The starting design is a three-helix minibinder set against a carrier domain-containing protein from a Bacteroidota bacterium.

Target sequence: MDKREIREFVVGLLKEKLLLFDISGDELNDKFDLVKSGLLDSMAFIDLIAETEEKYEIEIDFEKLADSPGFSTMGGLISFIINA

Starting binder: MLKKILQKKQKKAEEKFSKVYNKYKGNDEPYKGLYRLLLILFEMNAEYYGRLLEEAKDDDEMIKILERFLEIREIIVEFREALSQ

A model of the two together, with the target as the first chain:
Amino acid sequence: MDKREIREFVVGLLKEKLLLFDISGDELNDKFDLVKSGLLDSMAFIDLIAETEEKYEIEIDFEKLADSPGFSTMGGLISFIINA
Amino acid sequence: MLKKILQKKQKKAEEKFSKVYNKYKGNDEPYKGLYRLLLILFEMNAEYYGRLLEEAKDDDEMIKILERFLEIREIIVEFREALSQ
């Protein structure tokens, strides 16, 4: 799996919320924080993680994720998934 | 006990928790990691909801914002209590 594929998957999961919040693809850069922005509440973020685990058949360590700098940003999340 | 608590809360938030709940029900070790992550995410949510409250135009909007924030907090507290058992 590569960064572009993972990004496209994550964006696909967010599509309805991005439309509701009127967020363009240009605004959804690597530094965009999915949780601090209000786009995802804590439960929606956890569900996104669960969808990722199922899609790529990986097991994400929640403690390692919580310790990862910028884990709730697009860039930080994608980097964590690649290195999982 | 944890299952009963989650089923009661989950009726209102079932879609968001269903995958995580089913994956980790009956397995205590991943719940510790989940709880820690939820605390961090909750703090981020609190910062966002604080900004919404500063911009709220009337009491009805303030009440709606607070109700959503408190619903999440109740779920996280239930996870903490279940882990302490």
């Amino acid at each position: 799996m590569d960064k572009r594929e993972i990004r496209e998957f994550v964006v696909g999961l967010l599509k309805e919320k991005l439309l509701l919040f009127d967020i363009s693809g240009d605004e959804l850069n690597d530094k965009f924080d999915l949780v601090k922005s209000g786009l995802l509440d804590s439960m929606a973020f956890i569900d996104l993680i669960a969808e990722t685990e199922e899609k790529y058949e990986i097991e994400i360590d929640f403690e390692k994720l919580a310790d990862s700098p910028g884990f709730s940003t697009m860039g930080g999340l994608i980097s964590f998934i690649i290195n999982a | 006990m944890l299952k009963k608590i989650l089923q009661k809360k989950q009726k209102k938030a079932e879609e968001k928790f269903s995958k995580v709940y089913n994956k980790y029900k009956g397995n205590d070790e991943p719940y510790k990691g989940l709880y820690r992550l939820l605390l961090i995410l909750f703090e981020m949510n609190a910062e966002y909801y604080g900004r919404l409250l500063e911009e709220a135009k009337d009491d009805d909007e303030m009440i709606k914002i607070l109700e959503r924030f408190l619903e999440i907090r109740e779920i996280i507290v239930e996870f903490r209590e279940a882990l302490s058992q």

The binder's second helix lays Leu34, Leu37, Leu41 and Met44 across a hydrophobic patch that includes the target's Val35, Ile46, Phe62 and Phe71. Its first helix faces the target's Met43, Glu53 and Glu54, and its third reaches Asp41 and Met43. All structures and effects on binding here come from computation, not experiment. Each design is compared with the best so far, the incumbent.

Binder Lys19 forms a salt bridge with target Glu54. Is the K19V design predicted to bind more strongly than the incumbent, or more weakly? Neither; it comes out equivalent, and the incumbent stays. Valine finds no lasting partner, while binder Arg68 pairs with target Asp41. The original bridge seems dispensable.

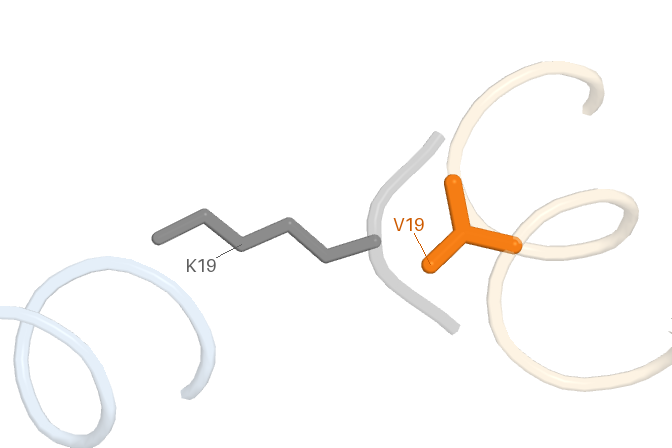
K19V, with the old side chain in gray and the new in orange; target residues, blue in close-ups, are too distant to appear here. Here and below, any dashes link polar atoms that lie close in one sampled model; the description keeps to bonds found in a majority of the models.

Binder Asn45 rests on target Asp41 and hydrogen-bonds to the side chain and backbone of Ser42. True or false: N45M leaves predicted binding about the same? True, and it is not kept. Methionine touches both residues without the hydrogen bonds. The pose shifts, and new packing by binder Leu37 and Phe42 may compensate.

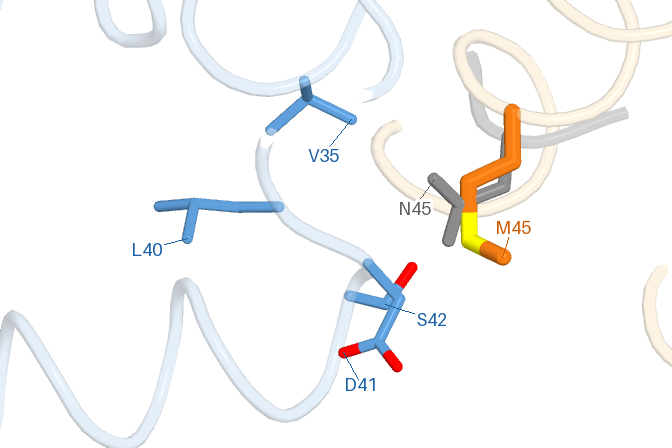
N45M beside target Val35, Leu40, Asp41 and Ser42.

In the binder, Lys16 lies near the target's like-charged Lys17, Leu34 packs against Ile46 and Phe62, and Asn45 bonds to Ser42. Is predicted binding preserved, improved or reduced by K16S, L34V and N45R together? Reduced. The design has no reliable pose, so its contacts cannot explain the result or single out a substitution.

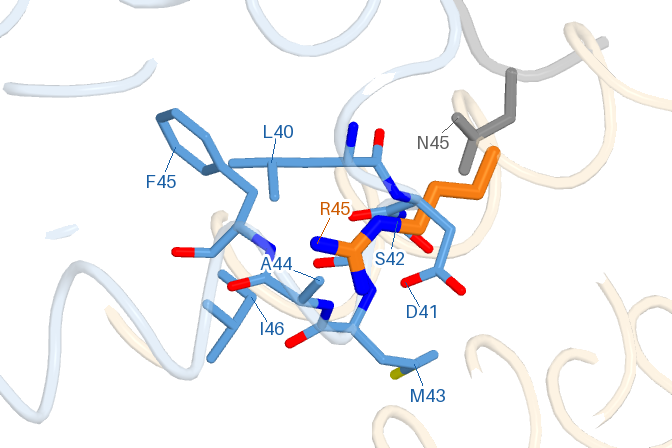
N45R laid onto the earlier pose, near target Asp41, Ser42 and Met43.

Does K19M, replacing the binder lysine that pairs with target Glu54, give the target a stronger predicted partner? No, an equivalent one, so the incumbent remains. Like valine, methionine makes no steady contact, and binder Arg68 again pairs with target Asp41. Extra hydrophobic length apparently offers nothing here.

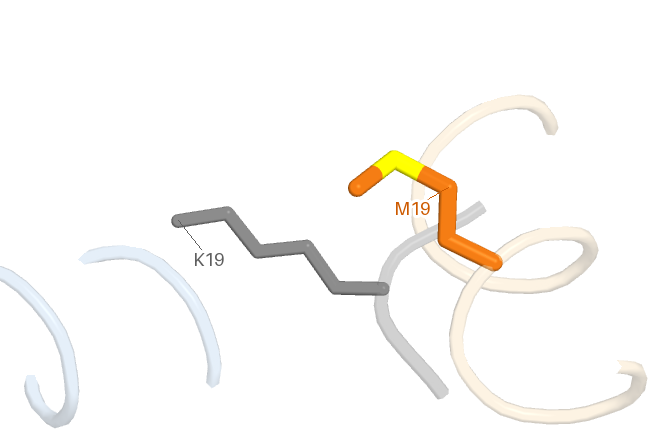
K19M, with no target residue near enough to draw.

Binder Glu15 has no steady contact, Lys19 pairs with target Glu54, and Leu37 sits against Ile46, Phe62, Ala66 and Phe71. Would you expect E15A, K19D and L37A to destabilise the complex? No, predicted stability is about the same, and the incumbent stays. Ala15 and Asp19 engage nothing, and Ala37 only grazes the patch. The pose shifts, and new contacts, including binder Val20 on target Met43, may offset the lost packing.

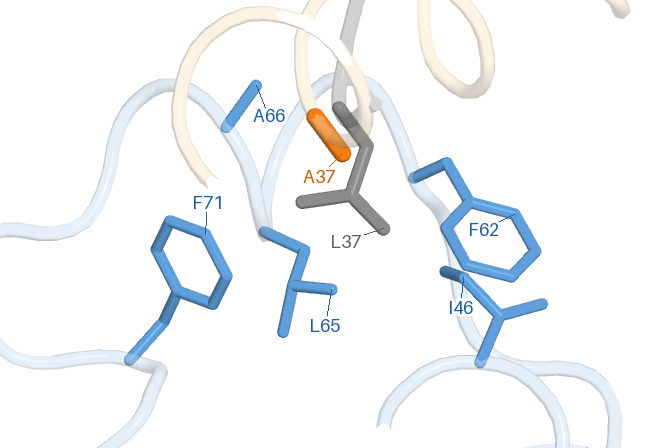
L37A among target Ile46, Phe62, Leu65, Ala66 and Phe71.

Binder Phe42 only brushes target Ser42. Which better describes the modelled F42Y design, a stronger binder or a weaker one? Neither, and it is set aside. Tyr42 hydrogen-bonds to target Ser42, but through its own backbone, so the added hydroxyl seems to contribute little.

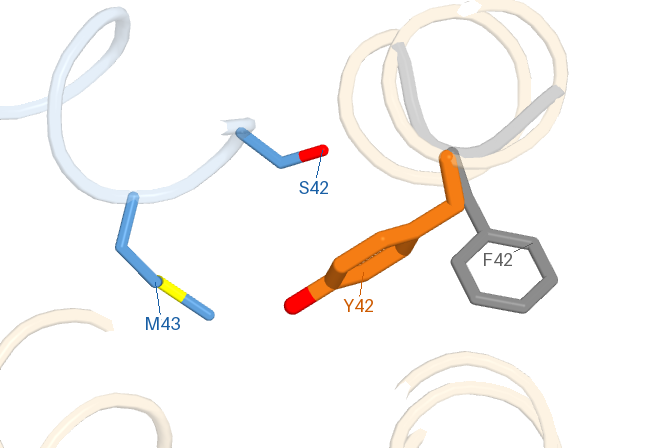
F42Y near target Ser42 and Met43.

Binder Ile75, on the third helix, leans on target Met43. Suppose someone claims that I75Q makes little difference to predicted binding: true or false? False; the design is predicted to bind better and becomes the incumbent. Glutamine makes only glancing contact with Met43, but the backbones of binder Leu41 and Phe42 now hydrogen-bond to target Ser42. Easing the contact at this edge may let the second helix settle more favorably.

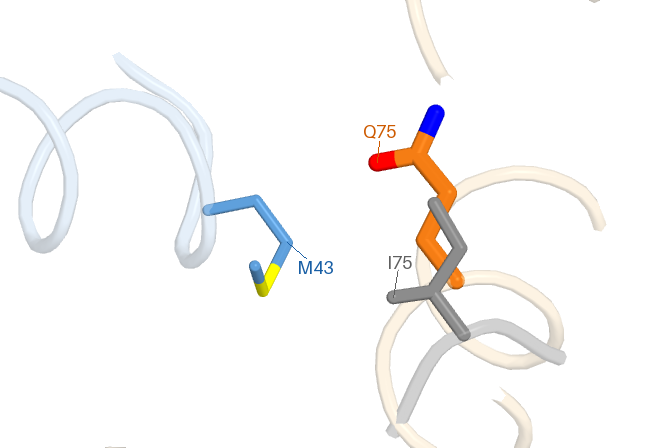
I75Q beside target Met43, with the old binder laid onto the new pose.

Binder Pro30 has no steady partner, Gly33 skims target Phe62 and Glu63, and Leu34 rests on Ile46 and Phe62. Do P30K, G33S and L34V preserve, improve or reduce computed binding? They improve it, and all three join Gln75 in the new incumbent. Lys30 forms salt bridges with target Glu53 and Glu59, hydrogen-bonds to the Ile60 backbone and lies against Phe62. Ser33 meets Glu63, and Val34 keeps leucine's partners, though the recently gained backbone bonds to Ser42 disappear. Lysine suits this acidic rim, with a hydrocarbon stem for the aromatic ring and a charged tip for the carboxylates, but the credit belongs to the set.

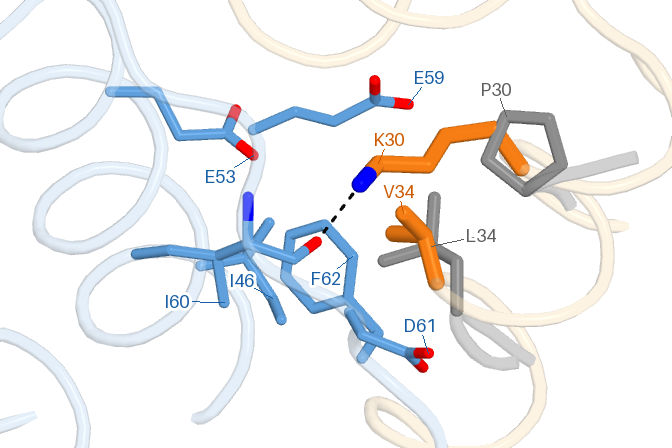
P30K and L34V with target Ile46, Glu53, Glu59, Ile60 and Phe62.

Binder Met44 covers target Val35, Lys36 and Phe71, Asn45 touches Asp41 and bonds to the Ser42 backbone, and Val77 has no steady contact. Do M44I, N45R and V77L make a stronger predicted partner? No, a much weaker one. Ile44 keeps methionine's partners and Leu77 remains unengaged. Arg45 trades the Ser42 bond for bonds to the backbone of target Gly38 and Leu40, and binder Lys30 loses target Glu59. Arginine is the most visible change, though it is not isolated here.

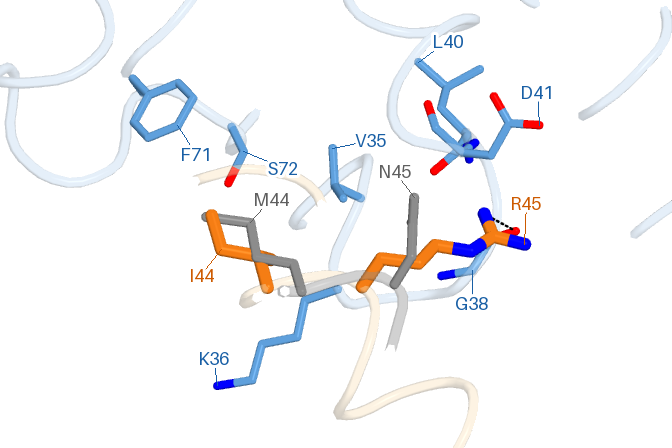
N45R and M44I near target Val35, Lys36, Gly38, Leu40, Asp41 and Phe71.

Would you expect N45M to destabilise the present incumbent's complex, where binder Asn45 touches target Asp41 and bonds to the Ser42 backbone? Yes, the model indicates a less stable complex. Methionine again touches both residues without a hydrogen bond, but the extra packing it brought in the starting design does not appear. Whether the bond can be spared seems to depend on the surrounding interface.

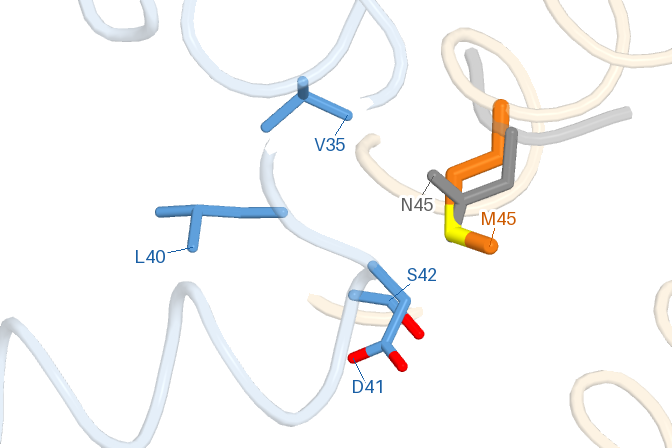
N45M with target Val35, Leu40, Asp41 and Ser42.

Binder Lys30 engages the target's Glu53, Glu59, Ile60 and Phe62, Arg36 pairs with Glu63, and Leu37 lies on the hydrophobic patch. Is a design with K30P, R36I and L37V predicted to be stronger or weaker? Weaker. Val37 retains leucine's partners, but Pro30 engages nothing and Ile36 scarcely reaches target Ala66. Losing positive charges along the acidic rim is a plausible cause, although their separate effects are unknown.

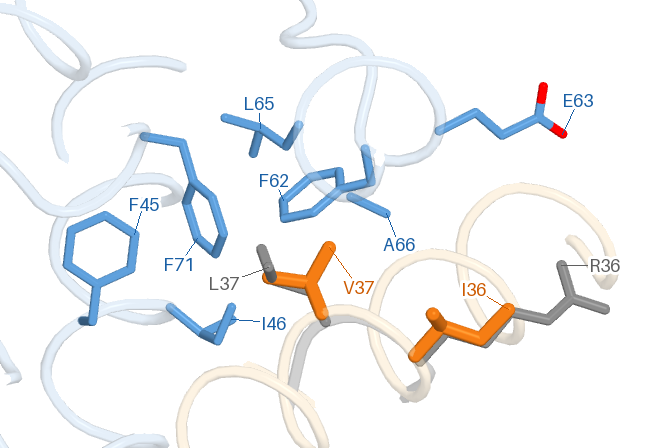
L37V and R36I near target Ile46, Phe62, Glu63, Ala66 and Phe71.

Binder Val34 touches target Ile46 and Phe62, Leu41 nestles among Val35, Ser42, Phe45, Ile46 and Phe71, and Arg51 bonds to the Lys36 backbone. True or false: V34L, L41G and R51H leave modelled binding about equal? False; it is far worse. Leu34 keeps the same partners, His51 loses the bond, and Gly41 hardly reaches the target. Glycine leaves a hydrophobic hollow unfilled and favors helices poorly, making it the likeliest, though unproven, cause.

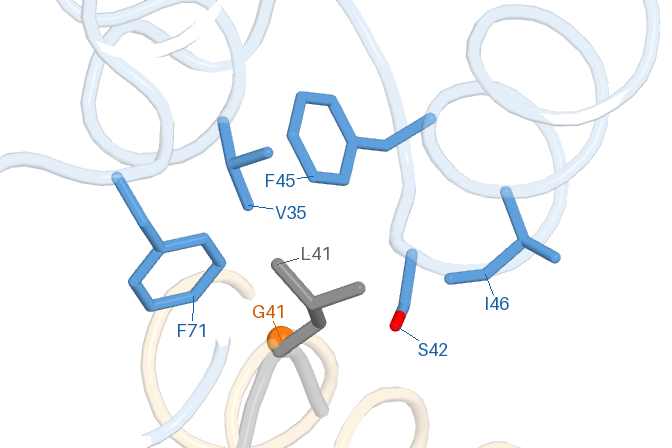
L41G facing target Val35, Ser42, Phe45, Ile46 and Phe71.

Is predicted binding preserved, improved or reduced when N45R alone replaces the binder asparagine that contacts target Asp41 and Ser42? Greatly reduced. Arginine reaches target Val35 and the Leu40 backbone but forms no salt bridge with Asp41. The Ser42 bond goes, as do distant salt bridges from binder Lys19 and Lys30. Arginine's bulk probably disturbs the fit, which could also account for both earlier designs containing it.

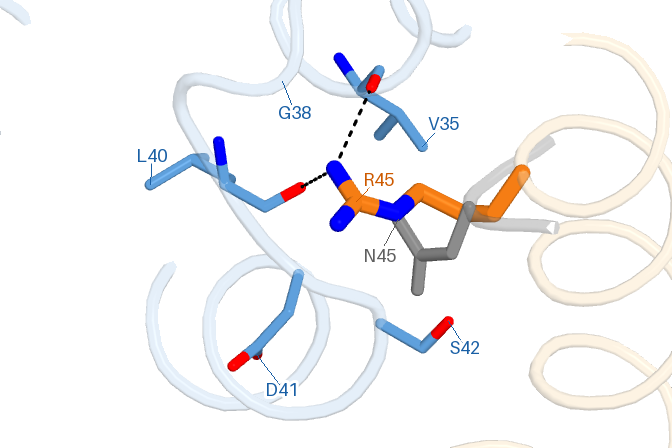
N45R beside target Val35, Gly38, Leu40, Asp41 and Ser42.

Binder Lys23 lies along target Ala50 and Glu53 and forms a salt bridge with the latter. Does K23L offer a stronger predicted partner? No, a weaker one. Leucine just grazes Ala50, and binder Lys19 loses its bridge to target Asp47. This site appears to need lysine's reach and charge.

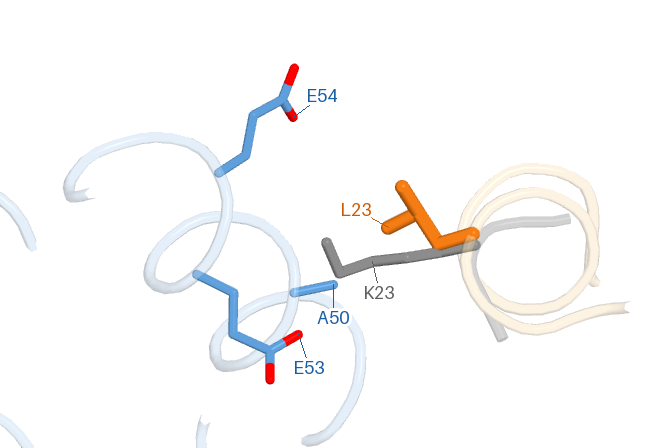
K23L opposite target Ala50, Glu53 and Glu54.

Binder Lys16 sits close to target Lys17. Would you expect K16S by itself to destabilise the complex? No, it is predicted to stabilise it greatly, and this design becomes the incumbent. Serine packs against and hydrogen-bonds to target Asp47. Further along the first helix, binder Ile5 now meets target Leu20 and Phe21, and binder Lys8 meets Leu20. Removing a long, repelling side chain probably lets the helix lie closer. Its earlier pairing with N45R may have masked this benefit.

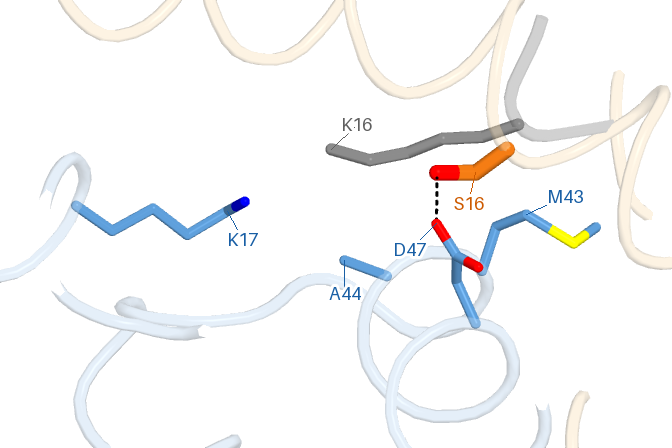
K16S with target Lys17, Met43, Ala44 and Asp47.

In this incumbent, binder Asn45 rests on target Asp41 and bonds to both the side chain and backbone of Ser42. Does N45M make a stronger or a weaker predicted binder? A weaker one. Methionine keeps the packing without the bonds, and binder Lys9 loses its salt bridge to target Asp41. Tolerated in the starting design, methionine is unfavorable in both improved backgrounds, suggesting that they rely more on asparagine's polar fit.

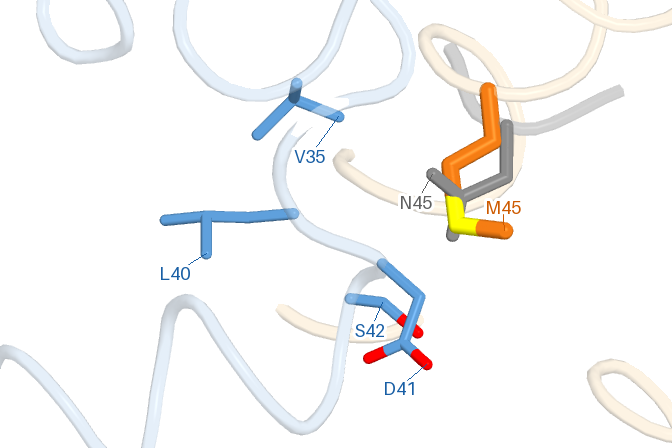
N45M against target Val35, Leu40, Asp41 and Ser42.

The best design overall carries K16S, P30K, G33S, L34V and I75Q. It has a confidently modelled interface and is predicted to bind far better than the start.

Final binder: MLKKILQKKQKKAEESFSKVYNKYKGNDEKYKSVYRLLLILFEMNAEYYGRLLEEAKDDDEMIKILERFLEIREQIVEFREALSQ

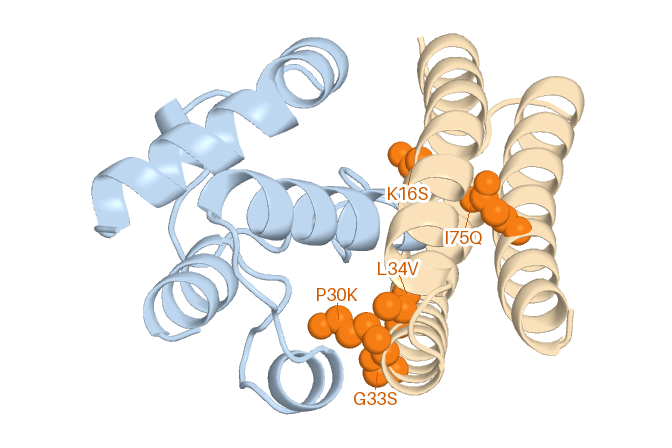
The final complex, with the target pale blue, the binder pale orange and the substituted side chains as orange spheres.

The predictions favor a hydrophobic second helix, with binder positions 34, 37, 41 and 44 covering the target's Val35, Phe45, Ile46, Phe62 and Phe71. Leu41 appears especially worth keeping, while 34 and 37 can take smaller side chains in some combinations. Beside this core, they favor a compact hydrogen-bonding asparagine at binder position 45 for target Ser42, and glutamine over isoleucine at 75.

At the target's acidic rim around Glu53 and Glu59, they favor lysine at binder position 23 and probably 30, whereas 19 was permissive in the starting design. A small polar serine at 16 suits target Asp47 and seems to let the first helix reach Leu20 and Phe21. The predictions argue against lysine facing target Lys17, arginine or methionine at binder position 45, leucine at 23 and, less certainly, an empty space where Leu41 sits.